# Tuning a minibinder against a streptococcal phospholipase A2

The target was a phospholipase A2 family protein from Streptococcus halichoeri, or possibly one domain of it. The site lay mostly on its helices, with a strand and some loops at the edges, and mixed hydrophobic patches with acidic side chains.

Target sequence: MDKETEVASKYIIHHNNRMYFDFDKAQNDGVSGEALDIGLEIERVSEEHMEGKYTPGTYFRSISIPVYGNYCGPGHSGNNFTLPAIDHLDWGCMQHDQCYKPWSPGENCACNRQLINFIQTNRRWMPSSAIPTANAIKYYFEKVGLIGC

Starting design, a 78-residue minibinder: NIGSPHSKAISRASRLIFKIEKLIKKLKKHPSDKILKKINKLIDAAEAEASKMKKKSKKFFAKKVKKLKKKLAKVLNQ

The two are predicted to dock like this:
């Protein structure tokens, strides 16, 4: 696990099937700005994926919840795969969207593991501005996306 | 304190900052008065959320908004 992501994870609160970041406690404890950014992104990514879970239009891609780029987020598939990925993180999300089968939830464990592994091994090819989001997406799928696998 | 006005302001400001960053990148590629107007509206909203925060959190988010304003100025002067 990324070092700053591990620090931020100590301040994640699970409540109502969501992850919240205890920003005040983390900031008062003197954690780095990078860990604060990751924690805030974990909270955002969790909220937006939960929104997608309760929004049936995301299954049919009639509703898009953009977490990042053109491909990261529930129902967010680059205008039905017509848009280019904006960077290497977004490309990983595009591959995940092509793998993901909403009608076969058990098969999606492999897709979620592939996305986790992609982020783990390819962060160095991502823009520095994407790294907090990449770490947050990986953390979200490790904690939530593999439930029932 | 999940759900407190302070905690909600932090969450909303974080969302606004992310959206502003995305729109500034879009403005750079596709200059548009409509996009610029949206960016300014969201900056105002982010500053309003920051005003609801405790001092230390307000400073953190004010610094982020200042960086976004600098980035916007560079795009407008290209």
């Amino acid at each position: 696990m990324d070092k700053e992501t591990e620090v931020a994870s100590k301040y994640i609160i699970h409540h109502n099937n969501r992850m919240y970041f205890d920003f005040d406690k983390a900031q008062n404890d003197g954690v780095s700005g990078e860990a604060l950014d990751i924690g805030l992104e974990i909270e955002r990514v969790s909220e937006e994926h939960m929104e997608g879970k309760y929004t049936p239009g995301t299954y049919f891609r009639s509703i898009s919840i953009p977490v990042y780029g053109n491909y990261c987020g529930p129902g967010h598939s680059g205008n039905n795969f017509t848009l280019p990925a904006i960077d290497h993180l977004d490309w990983g999300c595009m591959q995940h969207d092509q793998c993901y089968k909403p009608w076969s939830p058990g098969e999606n464990c492999a897709c979620n593991r592939q996305l986790i592994n992609f982020i783990q091994t390819n962060r160095r090819w991502m823009p520095s501005s994407a790294i907090p989001t990449a770490n947050a997406i990986k953390y979200y799928f490790e904690k939530v996306g593999l439930i029932g696998c | 304190n999940i759900g407190s006005p302070h905690s909600k302001a932090i969450s909303r400001a974080s969302r606004l900052i992310f959206k502003i960053e995305k729109l500034i990148k879009k403005l750079k590629k596709h200059p548009s008065d409509k996009i610029l107007k949206k960016i300014n509206k969201l900056i105002d909203a982010a500053e309003a959320e920051a005003s609801k925060m405790k001092k230390k959190s307000k400073k953190f988010f004010a610094k982020k908004v200042k960086k976004l304003k600098k980035k916007l100025a560079k795009v407008l002067n290209q």

The binder faced the target with its first and third helices and a loop near its N-terminus. None of these designs was made or tested; all structures and binding effects were computed. Each mutant was built from the best design so far and compared with it.

## The first helix and its charged neighbors

The first mutant had methionine in place of the binder's Arg15, which had packed against target Arg44 and formed a salt bridge with Glu47. Predicted recognition of the target was poorer than in the starting design. Methionine still touched Arg44, but the salt bridge vanished, as did the contact between binder Phe18 and target Tyr68. The missing positive charge was the likely cost.

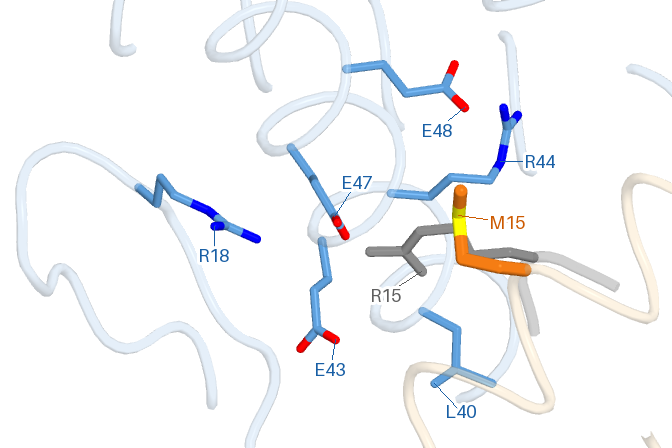
Methionine (orange) in place of Arg15 (gray), with target residues in blue, including Arg44, Glu47 and Glu48. Throughout, dashed lines are the polar contacts of just the one model drawn; the discussion ignores those that don't recur across predictions.

Next came serine in place of Lys22, a binder residue that only grazed target Pro66 and Gly69. The computed verdict was beneficial, and this became the best design so far. Serine made no lasting contact with the target, so the contacts did not explain the gain.

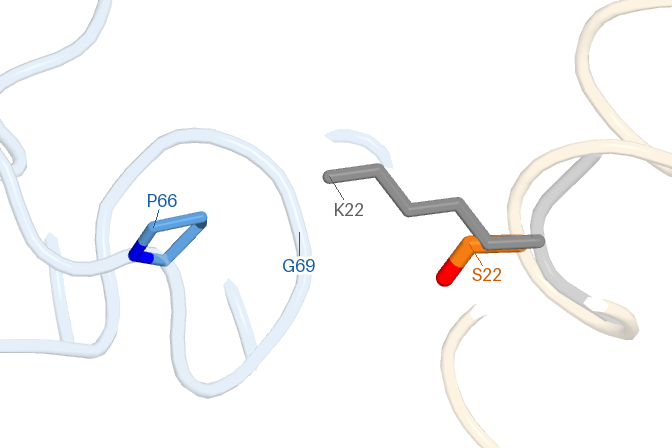
Serine in place of Lys22, with target Pro66 and Gly69.

## The N-terminal loop and the surface around target Phe23

One mutant combined aspartate in place of Ile2 with isoleucine in place of Ser57. Ile2 had rested on target Ile13, His15 and Tyr20, while Ser57, in the third helix, touched target Phe23 and hydrogen-bonded to Asp24. Predicted affinity fell sharply, and the binder could not be placed reliably. Either a charge on the strand patch or crowding beside Phe23 could have been responsible.

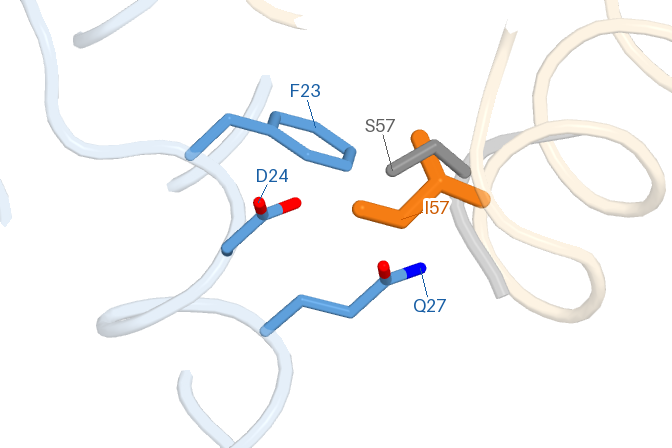
Isoleucine in place of Ser57, overlaid on the earlier pose, with target Phe23, Asp24 and Gln27.

Leucine in place of Ile2 altered the same strand contact on its own. The binder was expected to bind about as avidly as before, and isoleucine stayed. Leucine reached target His15 and Tyr20 but not Ile13, suggesting that this last contact mattered little.

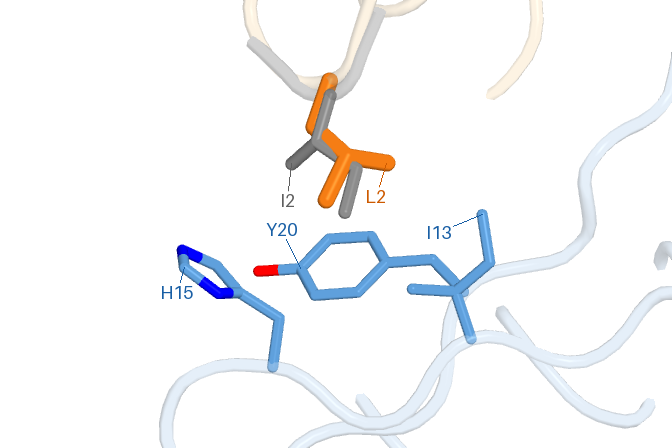
Leucine in place of Ile2, with target Ile13, His15 and Tyr20.

In the first helix, tyrosine went in place of Ile10, which packed against target Phe23. Modelled recognition was far poorer than in the best design so far. No trustworthy pose emerged, perhaps because the large, rigid ring did not fit the space isoleucine had filled.

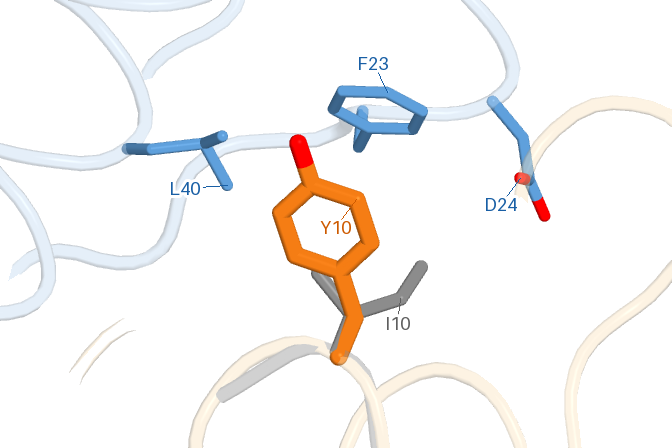
Tyrosine in place of Ile10, overlaid on the earlier pose, with target Phe23, Asp24 and Leu40.

## The middle of the first helix and its flanks

Binder Ser11 hydrogen-bonded to target Glu43, and the next mutant had threonine in its place. The replacement was predicted to be detrimental. The hydrogen bond survived, leaving no obvious explanation at the interface, although threonine's branched side chain is generally less comfortable in a helix.

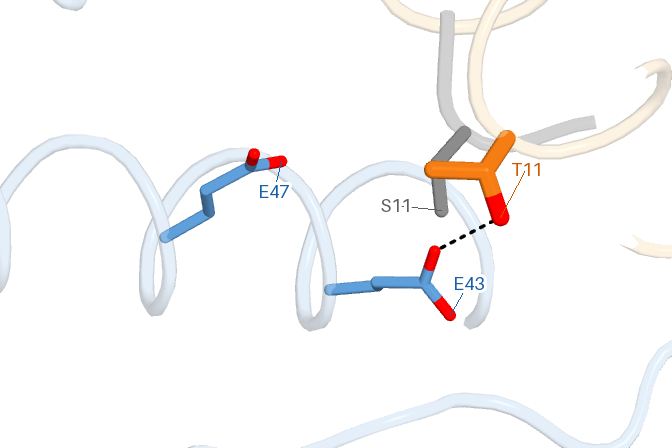
Threonine in place of Ser11, with target Glu43 and Glu47.

Two binder rings then changed together, with methionine in place of Phe18 and histidine in place of Phe61. Phe18 had lain against target Arg44, Val67 and Tyr68, and Phe61 against Phe23 and Leu40. Computed affinity dropped steeply, and the complex had no dependable pose. A polar histidine may have suited its hydrophobic surroundings badly, but the two effects could not be separated.

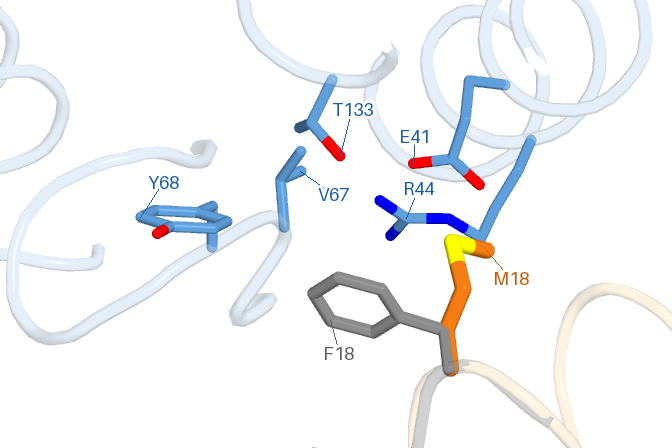
Methionine in place of Phe18, overlaid on the earlier pose, with target Arg44, Val67 and Tyr68.

Another pair put lysine in place of Ile2, on the target's strand patch, and aspartate in place of Ser57, next to target Phe23 and Asp24. This binder was expected to bind far less avidly. Its position on the target was again uncertain. Aspartate could have repelled Asp24, and lysine could have spoiled the hydrophobic packing of the loop.

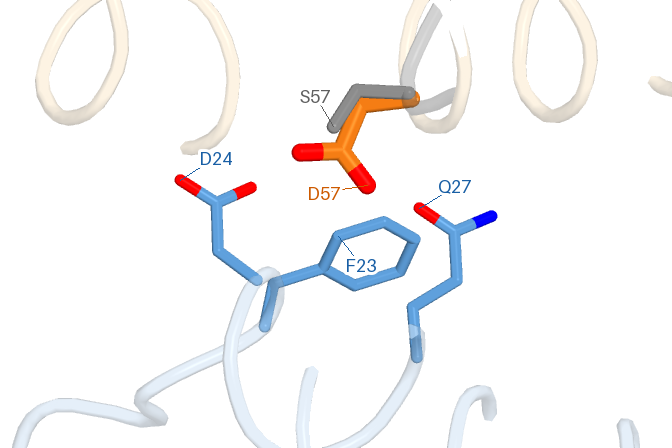
Aspartate in place of Ser57, overlaid on the earlier pose, with target Phe23, Asp24 and Gln27.

Methionine in place of Ile10 offered target Phe23 a more flexible partner. Predicted recognition was poorer, though less drastically so than with tyrosine. Methionine still packed on Phe23, while binder Ser11 switched its hydrogen bond from target Glu43 to Glu47. Together, the two replacements suggested a spot that preferred isoleucine's compact shape.

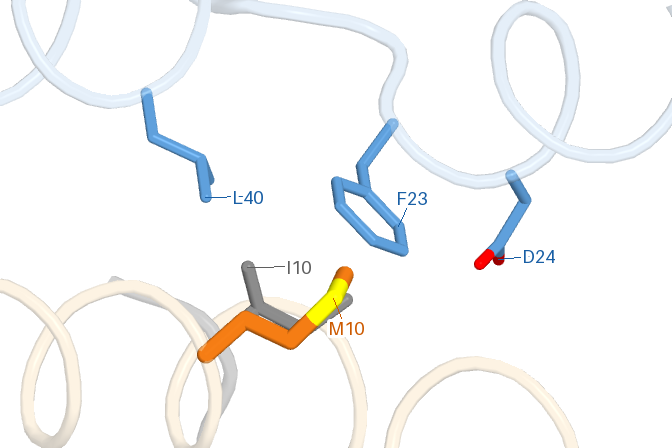
Methionine in place of Ile10, with target Phe23, Asp24 and Leu40.

Serine in place of Phe18 removed the ring that lay on target Arg44, Val67 and Tyr68. The modelled effect was beneficial, making this the best design so far, with serines at 18 and 22. Ser18 gave up Val67 and Tyr68 but stayed against Arg44 and hydrogen-bonded to it. A small polar partner apparently suited that arginine better than a hydrophobic one.

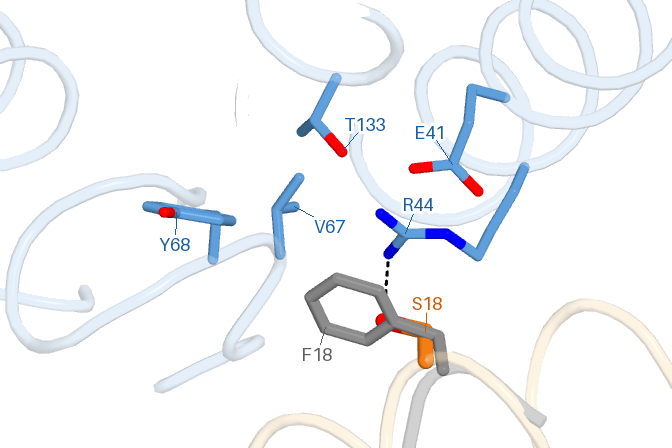
Serine in place of Phe18, with target Arg44, Val67 and Tyr68.

## The third helix

The next mutant carried glutamine in place of Lys56 and isoleucine in place of Phe60. Lys56 had packed on target Gln27, bonded to it through the backbone and hydrogen-bonded to Asn28; Phe60 had covered target Phe23, Leu36 and Leu40. Predicted affinity went far down.

Gln56 kept only the backbone bond, and Ile60 touched Phe23 and Gln27 but neither leucine. Binder His6 and Ser57 also lost packing, while Lys25 gained a salt bridge to target Asp87 and Phe61 reached Phe23. Uncovering the leucines was a plausible cost, though either replacement could have contributed.

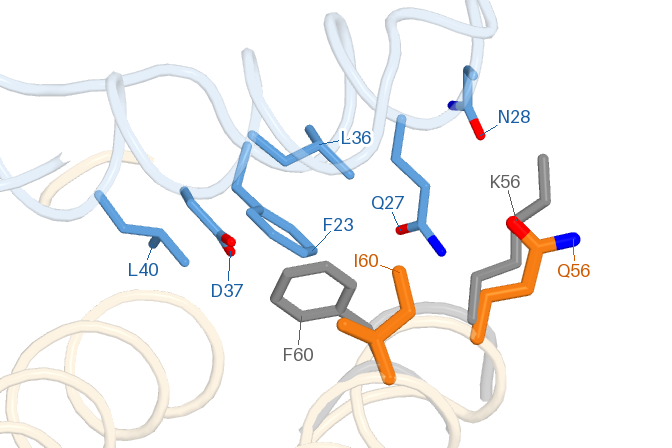
Isoleucine in place of Phe60 and glutamine in place of Lys56, with target Phe23, Gln27, Asn28, Leu36 and Leu40.

On the same face, alanine went in place of Ser57, the partner of target Phe23 and Asp24, and tyrosine in place of Phe60, over the hydrophobic patch. The binder was expected to bind more avidly, and both replacements joined the best design so far.

Ala57 lost the bond to Asp24 but still packed on Phe23 and made a backbone hydrogen bond with Gln27. Tyr60 kept Phe23, Leu36 and Leu40 and added a hydrogen bond to Asp37. The new hydroxyl may have helped, as may alanine's preference for helices, but neither was tried alone.

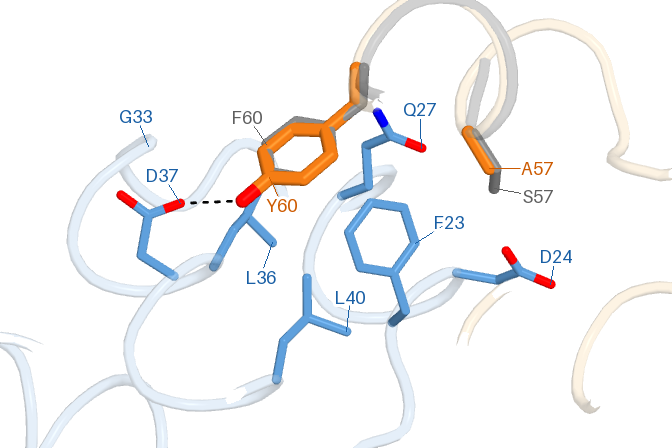
Tyrosine in place of Phe60 and alanine in place of Ser57, with target Phe23, Gln27, Leu36, Asp37 and Leu40.

## The edges of the interface

Arginine in place of Ser11, the partner of target Glu43, came with leucine in place of Glu21, which had no regular target contact. Computed recognition matched that of the best design so far, and neither was kept. Arg11 packed on target Tyr20 and formed a salt bridge with Glu43, but sat near the like charge of target Arg18, so attraction and repulsion may have cancelled. Leu21 brushed target Ser129, to which binder Lys25 gained a hydrogen bond.

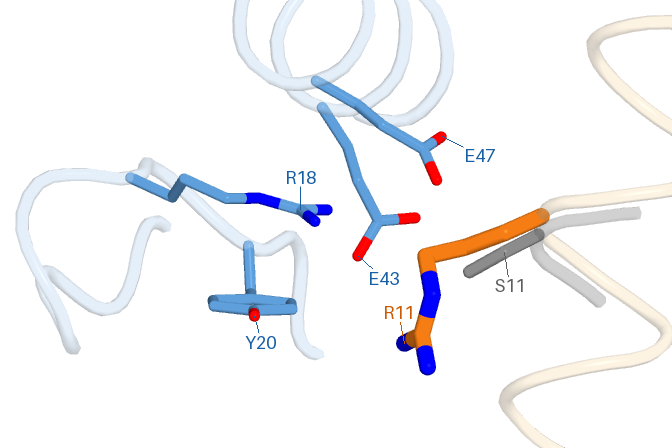
Arginine in place of Ser11, with target Arg18, Tyr20, Glu43 and Glu47.

Valine then went in place of binder Lys19, which had no persistent partner on the target. The predicted verdict was detrimental. Valine picked up packing against the target's own Phe60 and Ile65, so the contacts did not account for the loss. Its poor fit in helices was one possibility.

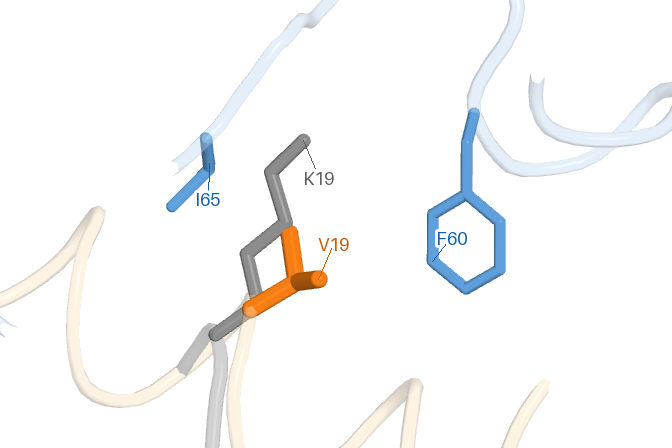
Valine in place of Lys19, with target Phe60 and Ile65.

Histidine in place of Gly3 was paired with alanine in place of Lys25. Gly3 had no settled target contact, and Lys25 only skimmed target Tyr68, Ile86 and Ser129. Modelled affinity held steady, and the pair was not carried forward. Neither new residue engaged the target consistently, suggesting that both positions were peripheral.

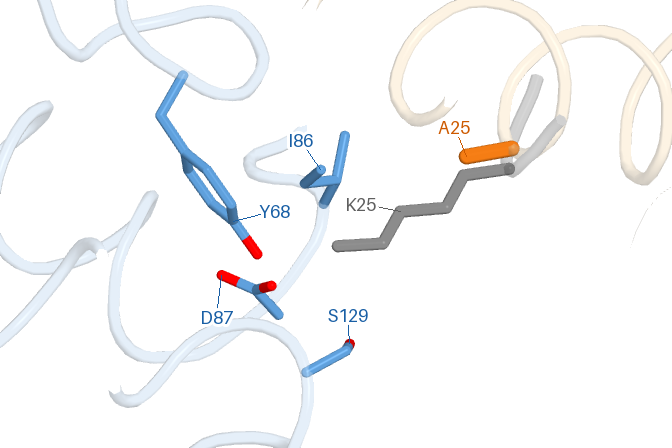
Alanine in place of Lys25, with target Tyr68, Ile86, Asp87 and Ser129.

## Along the target's helices

By this stage, binder Arg15 packed on target Arg44 and formed salt bridges with Glu47, Glu48 and Glu51. With threonine in its place, the binder was expected to bind less avidly. Threonine only brushed Arg44 and Glu48, although binder Ser14 gained packing on target Leu40. As with methionine, a neutral side chain seemed a poor match for these glutamates.

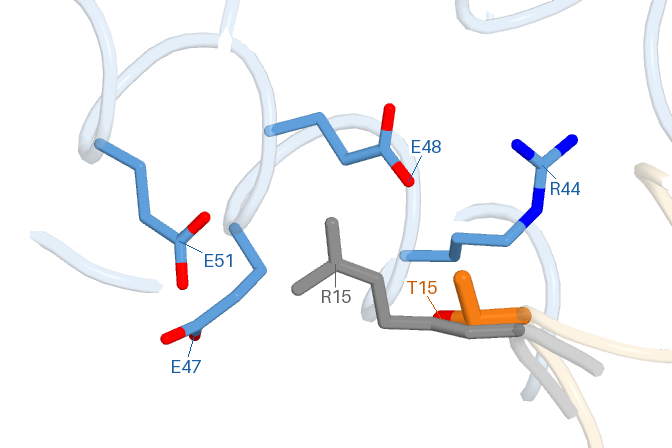
Threonine in place of Arg15, with target Arg44, Glu47, Glu48 and Glu51.

Isoleucine in place of Lys64 changed the binder residue that formed a salt bridge with target Asp37. Predicted recognition was far poorer, and no reliable pose was found. The charge pair may have helped hold the third helix in position.

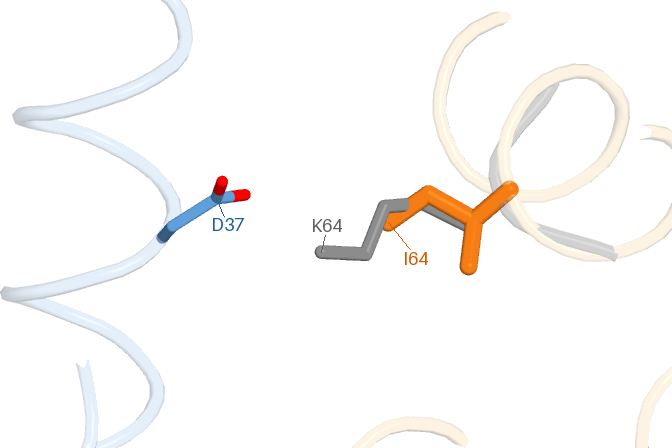
Isoleucine in place of Lys64, overlaid on the earlier pose, with target Asp37.

Tyrosine in place of Phe61 added a hydroxyl to a binder ring that packed on target Leu40. The computed effect was detrimental. Tyr61 kept only a glancing contact with Leu40, and binder Ser11 moved from target Glu43 to Glu47. This position probably preferred a wholly nonpolar ring.

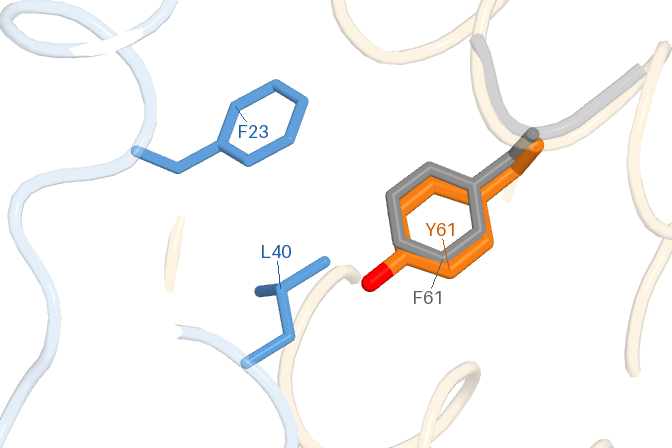
Tyrosine in place of Phe61, with target Phe23 and Leu40.

Tyrosine also went in place of binder His6, which packed against target Asp24 and hydrogen-bonded to it. Predicted affinity went down sharply. Tyrosine kept both interactions, but binder Lys56 lost its bond to target Asn28. The larger ring may have shifted the binder, though the contacts hardly explained so large a drop.

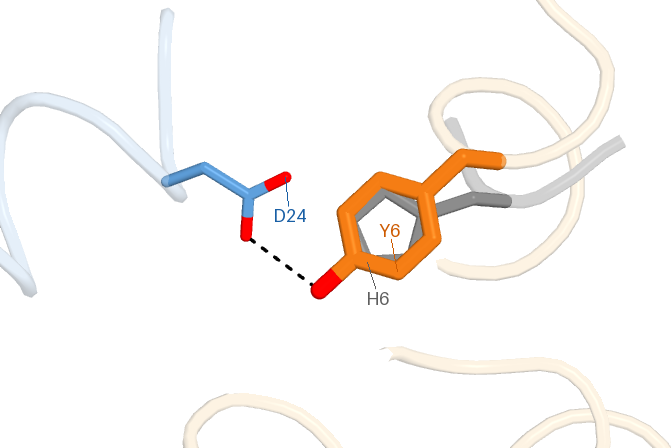
Tyrosine in place of His6, with target Asp24.

## What this target wants

The best design overall had serine in place of both Phe18 and Lys22, alanine in place of Ser57, and tyrosine in place of Phe60. It was predicted to be far better than the start, with a confidently modelled interface.

Final design: NIGSPHSKAISRASRLISKIESLIKKLKKHPSDKILKKINKLIDAAEAEASKMKKKAKKYFAKKVKKLKKKLAKVLNQ

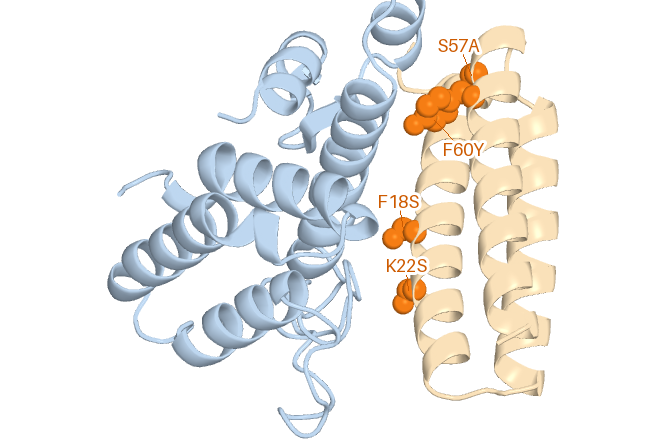
The final complex, with the target pale blue, the binder pale orange and the side chains that differ from the start as orange spheres.

The predictions favored close hydrophobic packing over target Phe23, Leu36 and Leu40, supplied by a compact isoleucine at binder position 10, tyrosine at 60 and phenylalanine at 61. The best design paired that tyrosine with a small alanine at 57, while isoleucine or leucine at 2 served the strand patch.

Around that core, they favored positive charges facing the target's acids: binder Arg15 at the glutamate cluster and Lys64 at Asp37. Binder His6 suited target Asp24, Ser11 suited Glu43 and Ser18 suited Arg44, while Lys56 held Gln27 and Asn28. Serine was preferred at 22 for no visible reason.

The predictions argued against neutral residues at binder positions 15 and 64, tyrosine at 6, 10 or 61, methionine at 10, threonine at 11 and valine at 19. Charges at 2, isoleucine or aspartate at 57, and loss of the ring at 60 also looked risky, though each was seen only alongside another replacement.